The target is the bacterial small ribosomal subunit protein bS16.

Target sequence: MVVIRLSRGGAKDRPFYNVVVTDSRNRRDGRFIERVGFYDPSAKEGAEGVRFKLDRVNHWVGVGAQVSDTVARLLKGYKPAAA

Starting nanobody, numbered sequentially along the chain: QVQLVESGGGSVQAGGSLRLSCAASGNTDRVYGMGWFRQGPGKEREGVASILTVLNRTYYTDSVKGRFTISQDNAKNTIYLQMNSLKPEDTAMYFCAGGRKLTIRALLVEAMAYWGRGTQVTVSS

Co-folded model of the target and the binder:
């Protein structure tokens, strides 16, 4: 089963999350297939705290990837920058 | 707790049109997709059209493609079903449903967590 979920990056005292596509058919954890965005809970007001590669997210959803509740909530609030 | 309220059902002659509406209220923060299902006399409930509202992706069962259009108004937590070129075979109770998962299986009854009470659509020949 392929899932899109948060993976903690950054470290130390500043949490940072990658939005990753992970294949869970054989082993649950470890490697991921693709990074399709990020979530930075420490981003300053006005700075980019969430970004999605929406074309990649749509691709993976279109081929059956499940989306974690946390990523789905971030997507629901996501407004990409206007051109 | 999510409430779904359908409206717009009624009777129409074959070839006519109807527009269904479904408004969601309550704790809708985790409703990521909504759709229309129908159940005709003596039949199982089946998916008609659905939309992953978060990604604006639409799905249609084959028998309604080209005739029905699903759309949304995210500000009102509402979806619509424009039904054109209606046929007697479209006669059914139409249910609004909402899903808690972002999934392409959006036409499956099993993918839905919340259901409306339904609105009757009757198409006479």
């Amino acid at each position: 089963m392929v899932v899109i979920r948060l993976s903690r990056g950054g470290a130390k005292d500043r949490p940072f999350y990658n939005v990753v596509v992970t294949d869970s058919r054989n082993r649950r954890d470890g490697r991921f297939i693709e990074r399709v965005g990020f979530y930075d809970p420490s981003a300053k007001e006005g700075a980019e705290g969430v970004r999605f590669k929406l074309d990649r997210v749509n691709h993976w959803v279109g081929v059956g990837a499940q989306v974690s509740d946390t990523v789905a909530r971030l997507l629901k609030g996501y407004k990409p920058a206007a051109a | 707790q999510v409430q779904l309220v359908e409206s717009g059902g009624g009777s129409v002659q074959a070839g006519g049109s109807l527009r269904l509406s479904c408004a969601a209220s309550g704790n809708t923060d985790r409703v990521y997709g909504m759709g229309w299902f129908r159940q005709g006399p003596g039949k199982e409930r089946e998916g008609v059209a659905s939309i992953l509202t978060v990604l604006n992706r639409t799905y249609y069962t084959d028998s309604v493609k080209g005739r029905f259009t699903i759309s949304q108004d995210n500000a009102k937590n509402t979806i619509y079903l424009q039904m054109n070129s209606l046929k007697p075979e479209d006669t059914a109770m139409y249910f609004c449903a909402g899903g808690r998962k972002l999934t392409i299986r959006a036409l499956l009854v099993e993918a839905m967590a919340y259901w409306g009470r339904g609105t009757q659509v009757t198409v006479s020949s």

All structures and binding outcomes here come from prediction, and none has been measured.

## Mutant 1: Thr103Ser

Thr103Ser, in the binder's CDR3, is predicted to be harmless but brings no gain, so the parent sequence stays. Threonine and serine both only graze target Gln66, which suggests that the missing methyl group has little to do at the interface.

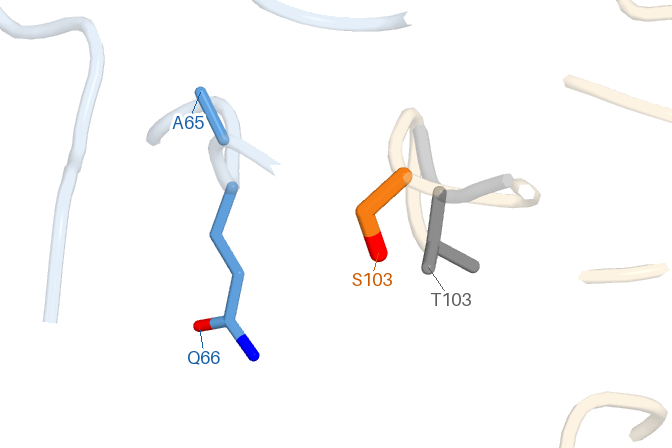
Thr103Ser beside target Ala65 and Gln66, with the old side chain in gray, the new one in orange and target residues in blue. Throughout, dashed lines are the polar contacts of just the one model drawn; the description keeps to bonds found in a majority of the models.

## Mutant 2: Val31Ile and Leu55Ile

With Val31Ile in CDR1 and Leu55Ile in CDR2, predicted affinity rises, and both mutations enter the parent sequence. Binder residue 31 keeps its backbone hydrogen bond to target Lys76. Leu55 rests against target Val57 and Val61, whereas Ile55 meets target Asn58, Val61 and Leu75 and forms a backbone hydrogen bond with that asparagine. Branching closer to the backbone may fit these helical residues better, although neither mutation is tested alone.

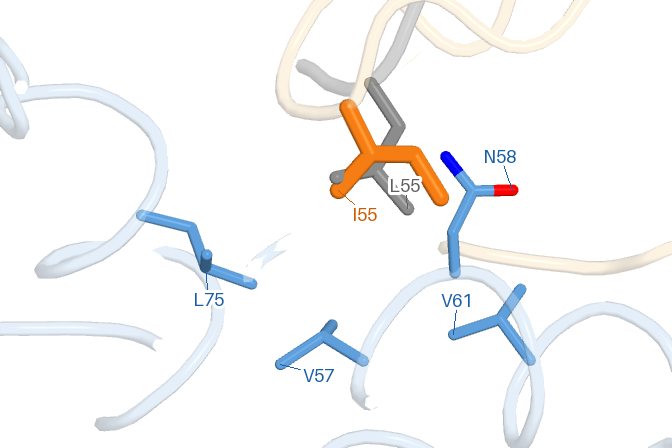
Leu55Ile among target Val57, Asn58, Val61 and Leu75.

## Mutant 3: Ile55Thr

The CDR2 mutation Ile55Thr is predicted to be very harmful and is dropped. The parent's isoleucine lies against target Asn58, Val61 and Leu75, but the mutant cannot be placed reliably on the target. Threonine keeps the branched shape while being smaller and carrying a hydroxyl, probably a poor match for this largely hydrophobic patch.

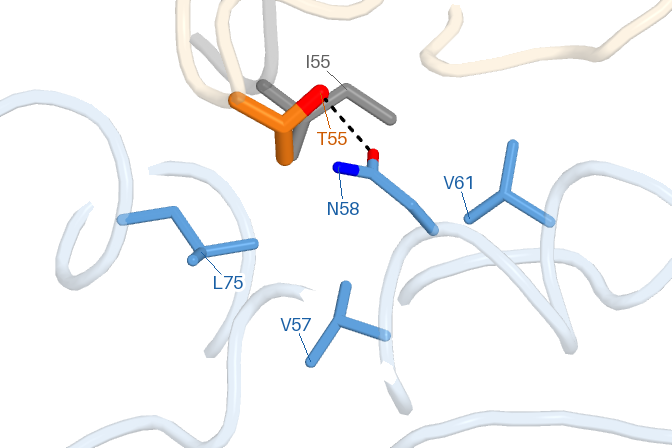
Ile55Thr with target Val57, Asn58, Val61 and Leu75.

## Mutant 4: Ile31Ala

Ile31Ala in CDR1 makes predicted affinity fall sharply, so isoleucine stays. In the parent, this residue forms a backbone hydrogen bond with target Lys76, while the mutant has no dependable binding mode. Alanine could make the same bond, so that contact does not explain the loss. The larger side chain may help hold the loop in shape.

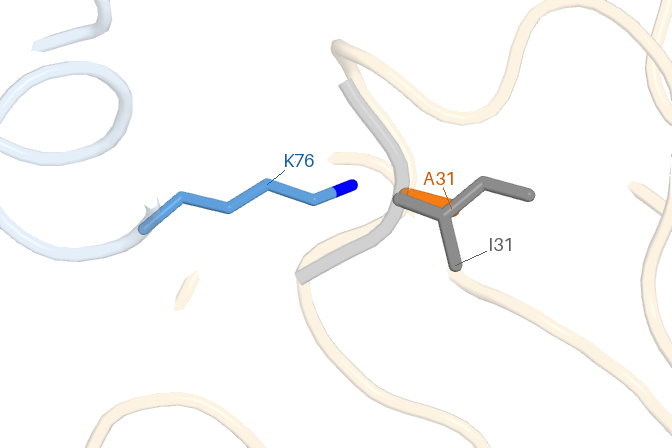
Ile31Ala next to target Lys76.

## Mutant 5: Tyr32Lys

Tyr32Lys, also in CDR1, is predicted to be harmful and is not kept. The tyrosine hydrogen-bonds to target Asp69 and lies along target Ala72, Arg73 and Lys76. Lysine forms a salt bridge with Asp69, hydrogen-bonds to the backbone of target Val67 and still touches Ala72, but no longer covers Arg73 or Lys76.

Some new packing appears elsewhere, yet binder Arg30 loses its own salt bridge to Asp69, and binder Ile55 loses its backbone bond to target Asn58. The lysine seems to take over an existing charge pair at the cost of the ring's broad contact.

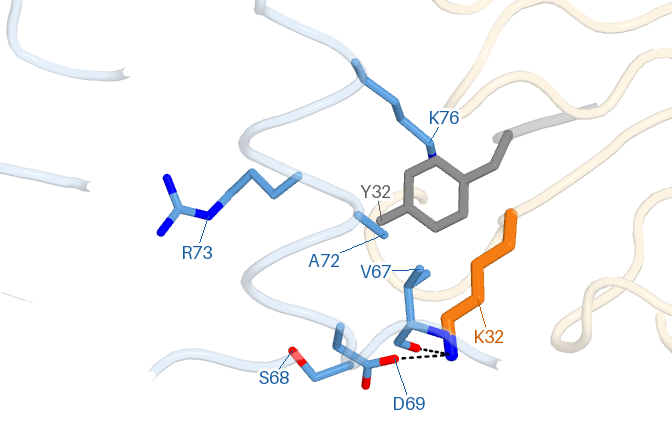
Tyr32Lys with target Val67, Asp69, Ala72, Arg73 and Lys76.

## Mutant 6: Asp29Phe and Ile31Asn

When CDR1 carries both Asp29Phe and Ile31Asn, predicted affinity falls steeply, and the pair is discarded. In the parent, Asp29 only brushes target Lys76 and Ile31 makes a backbone hydrogen bond to it. The mutant yields no trustworthy complex. Losing hydrophobic bulk at position 31 would fit the alanine result, but the phenylalanine may also contribute.

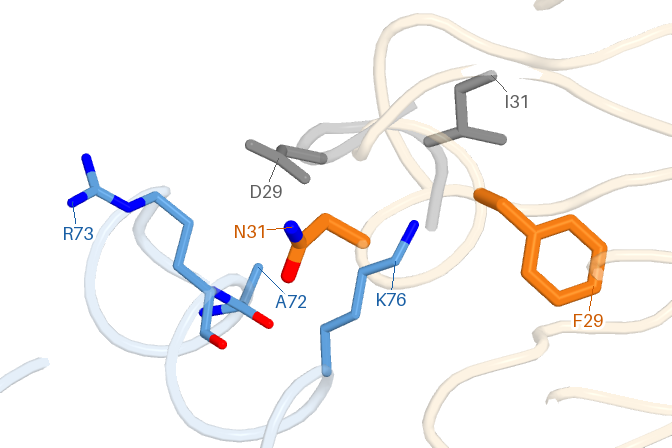
Asp29Phe and Ile31Asn laid onto the parent's pose, near target Ala72, Arg73 and Lys76.

## Mutant 7: Ile55Val and Arg57His

Together, Ile55Val and Arg57His in CDR2 are predicted to be very harmful, and the parent sequence stands. Both original residues hydrogen-bond to target Asn58, and Ile55 also touches target Val61 and Leu75. The mutant's placement is too uncertain to read contacts from. Each replacement is shorter and may fail to reach its partners, though their effects cannot be separated.

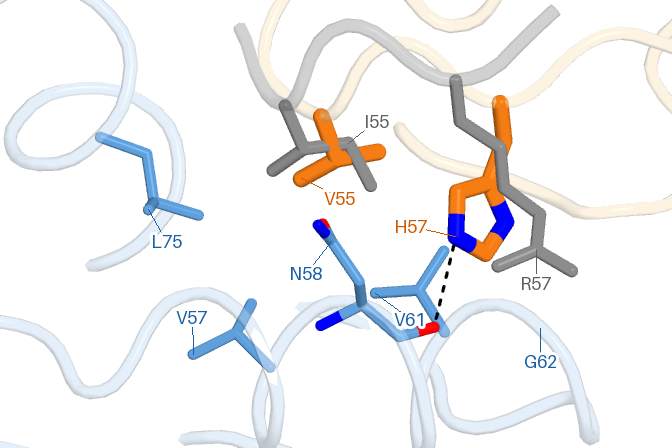
Ile55Val and Arg57His with target Val57, Asn58, Val61, Gly62 and Leu75.

## Mutant 8: Leu102Val

Leu102Val in CDR3 is predicted to be helpful and joins the parent sequence. Leucine contacts target Val67 and Ala72, while valine keeps Val67 and exchanges Ala72 for target Val61. The compact side chain may sit more snugly against the two target valines, on the same hydrophobic surface that binder Ile55 uses.

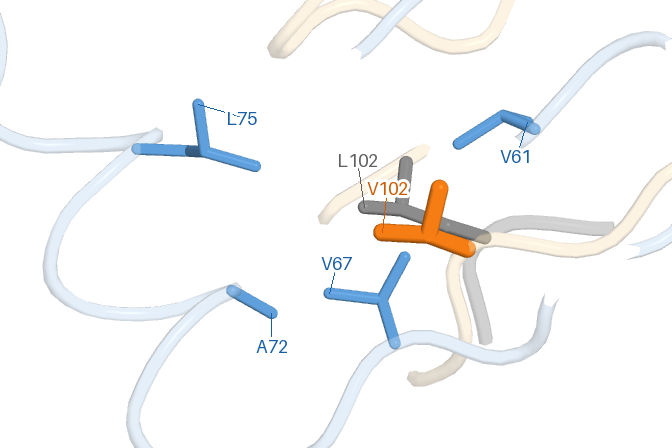
Leu102Val among target Val61, Val67, Ala72 and Leu75.

## Mutant 9: Asp29Lys

Asp29Lys in CDR1 leaves predicted affinity about level, and the parent keeps aspartate. The old side chain skims target Lys76, and the new one skims both Lys76 and target Arg73. Tolerance of a charge reversal beside these basic residues suggests that position 29 is mostly exposed to solvent.

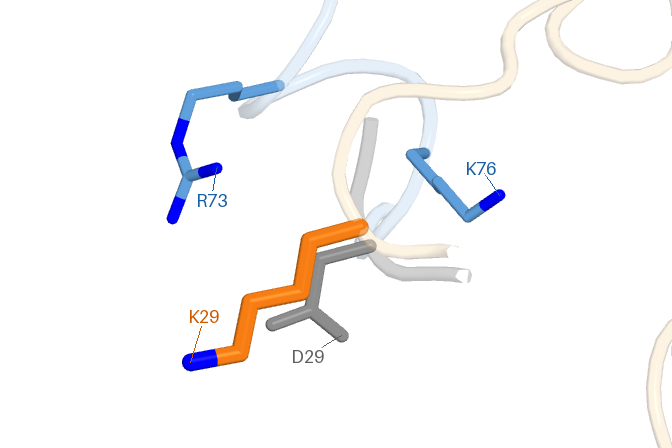
Asp29Lys near target Arg73 and Lys76.

## Mutant 10: Val54Phe

With Val54Phe in CDR2, predicted affinity falls a long way, so valine is retained. Valine nestles against target Leu75 and Lys76, but phenylalanine reaches only Leu75. The neighbouring binder Ile55 also loses its contact with Leu75 and its backbone bond to target Asn58. The ring is probably too bulky to let the loop settle.

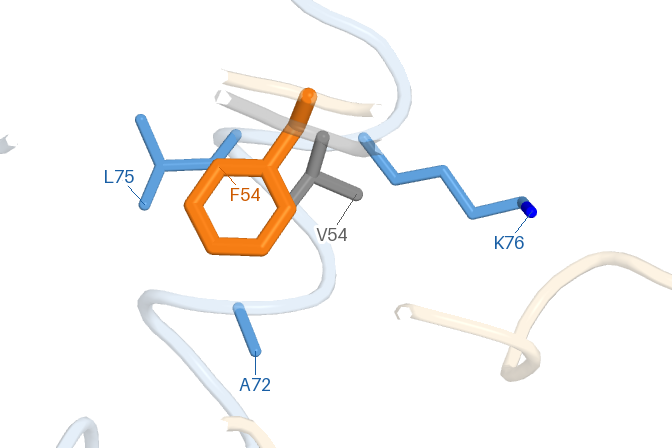
Val54Phe beside target Ala72, Leu75 and Lys76.

## Mutant 11: Leu52Glu and Ile104Leu

The combination of Leu52Glu in CDR2 and Ile104Leu in CDR3 is predicted to be very harmful, and neither is carried forward. In the parent, Leu52 has a glancing contact with target Val61, and Ile104 covers target Val61, Gly62 and Gly64. No convincing arrangement emerges for the mutant. A charge next to hydrophobic surface could be responsible, as could the altered branching at position 104.

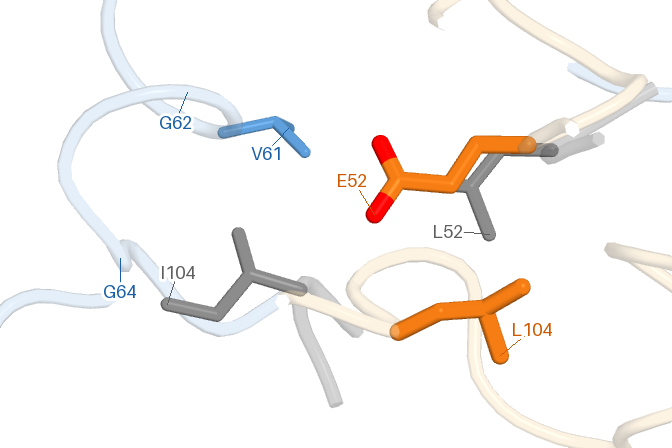
Leu52Glu and Ile104Leu with target Val61, Gly62 and Gly64.

## Mutant 12: Ile55Phe

Ile55Phe in CDR2 causes a large fall in predicted affinity and is set aside. Phenylalanine still touches target Asn58 and Val61 and adds target Val57, but gives up target Leu75 and the backbone bond to Asn58. In CDR1, Asp29 gains a backbone bond to target Lys76 while Tyr32 loses its hydrogen bond to target Asp69. Hydrophobicity alone appears insufficient here, perhaps because the large ring shifts how the binder sits.

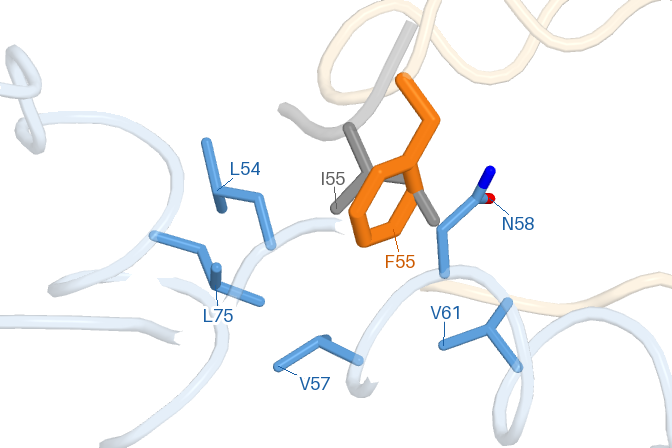
Ile55Phe among target Leu54, Val57, Asn58, Val61 and Leu75.

## Mutant 13: Arg30Thr

Arg30Thr in CDR1 is predicted to be harmful, so arginine remains. The arginine forms a salt bridge with target Asp69, despite lying near the like charge of target Arg73. Threonine makes no lasting contact, and binder Tyr32 loses its hydrogen bond to Asp69 as well. The salt bridge seems to be worth more than relief from the nearby repulsion.

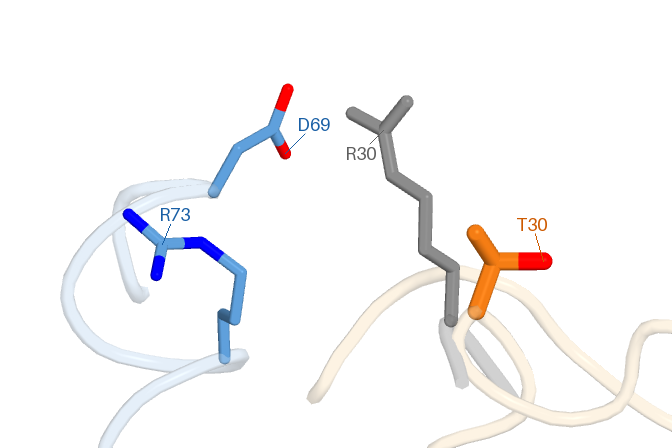
Arg30Thr with target Asp69 and Arg73.

## Mutant 14: Asn56Asp

The CDR2 mutation Asn56Asp is predicted to be harmless, with no advantage that would change the parent sequence. Neither residue engages the target consistently, which probably explains why the added charge is tolerated.

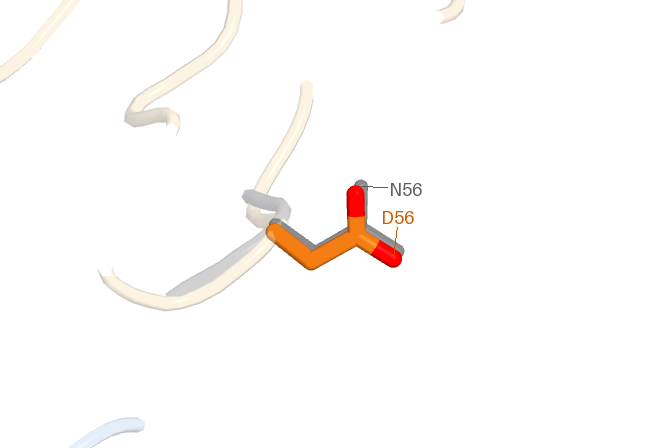
Asn56Asp, with no target residue close enough to draw.

## Mutant 15: Ile31Thr and Leu108Arg

With Ile31Thr in CDR1 and Leu108Arg in CDR3, predicted affinity falls, and both are left behind. Thr31 preserves the backbone bond to target Lys76, and binder position 108 has no persistent target contact before or after, so the contacts do not explain the result. A preference for hydrophobic residues at position 31 would fit the earlier mutants, but the new arginine could matter too.

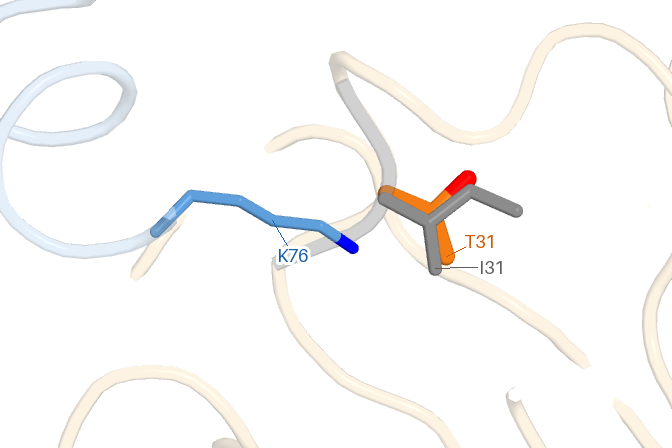
Ile31Thr next to target Lys76.

## Mutant 16: Tyr59Ile

Tyr59Ile in CDR2 is predicted to be helpful, and this mutant becomes the parent sequence. Neither tyrosine nor isoleucine stays in contact with the target, but nearby binder Arg57 now packs against target Asn58. The benefit may be indirect, with isoleucine changing how the arginine is presented.

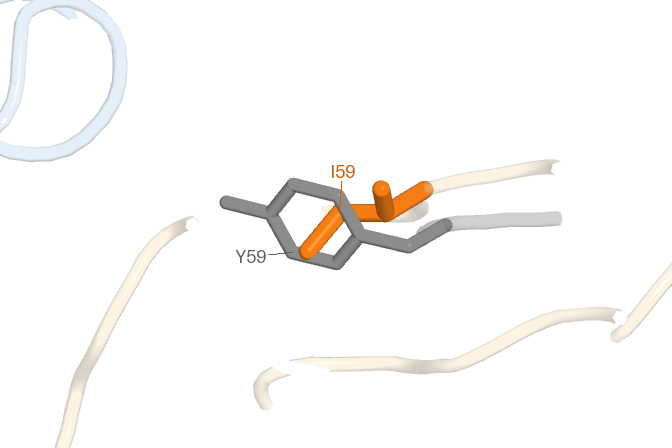
Tyr59Ile, with no target residue near enough to show.

## Mutant 17: Val102Leu and Ile104Pro

Val102Leu and Ile104Pro, both in CDR3, are predicted to be harmful as a pair and are not adopted. Leu102 keeps target Val67 but loses target Val61, while binder residue 104 moves its contact from target Gly62 to Val61. The return to leucine undoes an earlier gain and plausibly explains some of the fall. Proline may also constrain the loop, but its own effect is unknown.

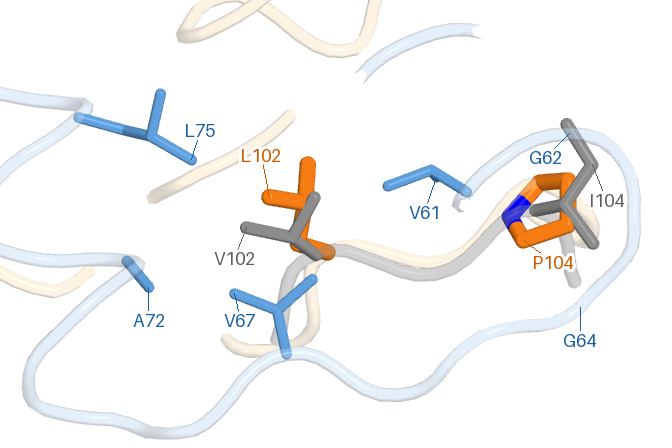
Val102Leu and Ile104Pro with target Val61, Gly62, Gly64, Val67, Ala72 and Leu75.

## The resulting design

The best design is mutant 16, which carries Val31Ile, Leu55Ile, Tyr59Ile and Leu102Val. Its predicted affinity is far above that of the starting nanobody, and its interface is modelled with confidence.

Final sequence: QVQLVESGGGSVQAGGSLRLSCAASGNTDRIYGMGWFRQGPGKEREGVASILTVINRTIYTDSVKGRFTISQDNAKNTIYLQMNSLKPEDTAMYFCAGGRKVTIRALLVEAMAYWGRGTQVTVSS

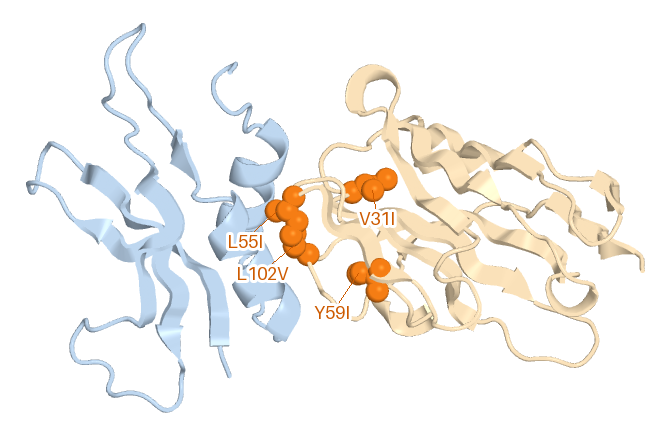
The whole final complex, with the target in pale blue, the binder in pale orange and side chains that differ from the start as orange spheres.

## What bS16 wants from a binder

The predictions favor modestly sized, branched aliphatic side chains against the target's Val61, Val67 and Leu75. On the binder, that means valine at 54, isoleucine at 55 and valine at 102. Alongside them, binder Ile104 rests on target Gly62 and binder Arg57 holds target Asn58, although neither is varied alone.

Along the target helix bearing Asp69, Ala72, Arg73 and Lys76, the models prefer binder Arg30 for its salt bridge and Tyr32 for its hydrogen bond and broad packing. Binder Thr28 and Ile31 add backbone hydrogen bonds to target Lys76. A branched hydrophobic residue at binder position 31 and isoleucine at 59 are also favored, possibly because they support the loops. Binder positions 29, 56 and 103 tolerate the single mutations tried.

The predictions argue against phenylalanine at binder positions 54 and 55, a small polar residue at 55, alanine and perhaps polar residues at 31, and giving up either the charge at 30 or the ring at 32.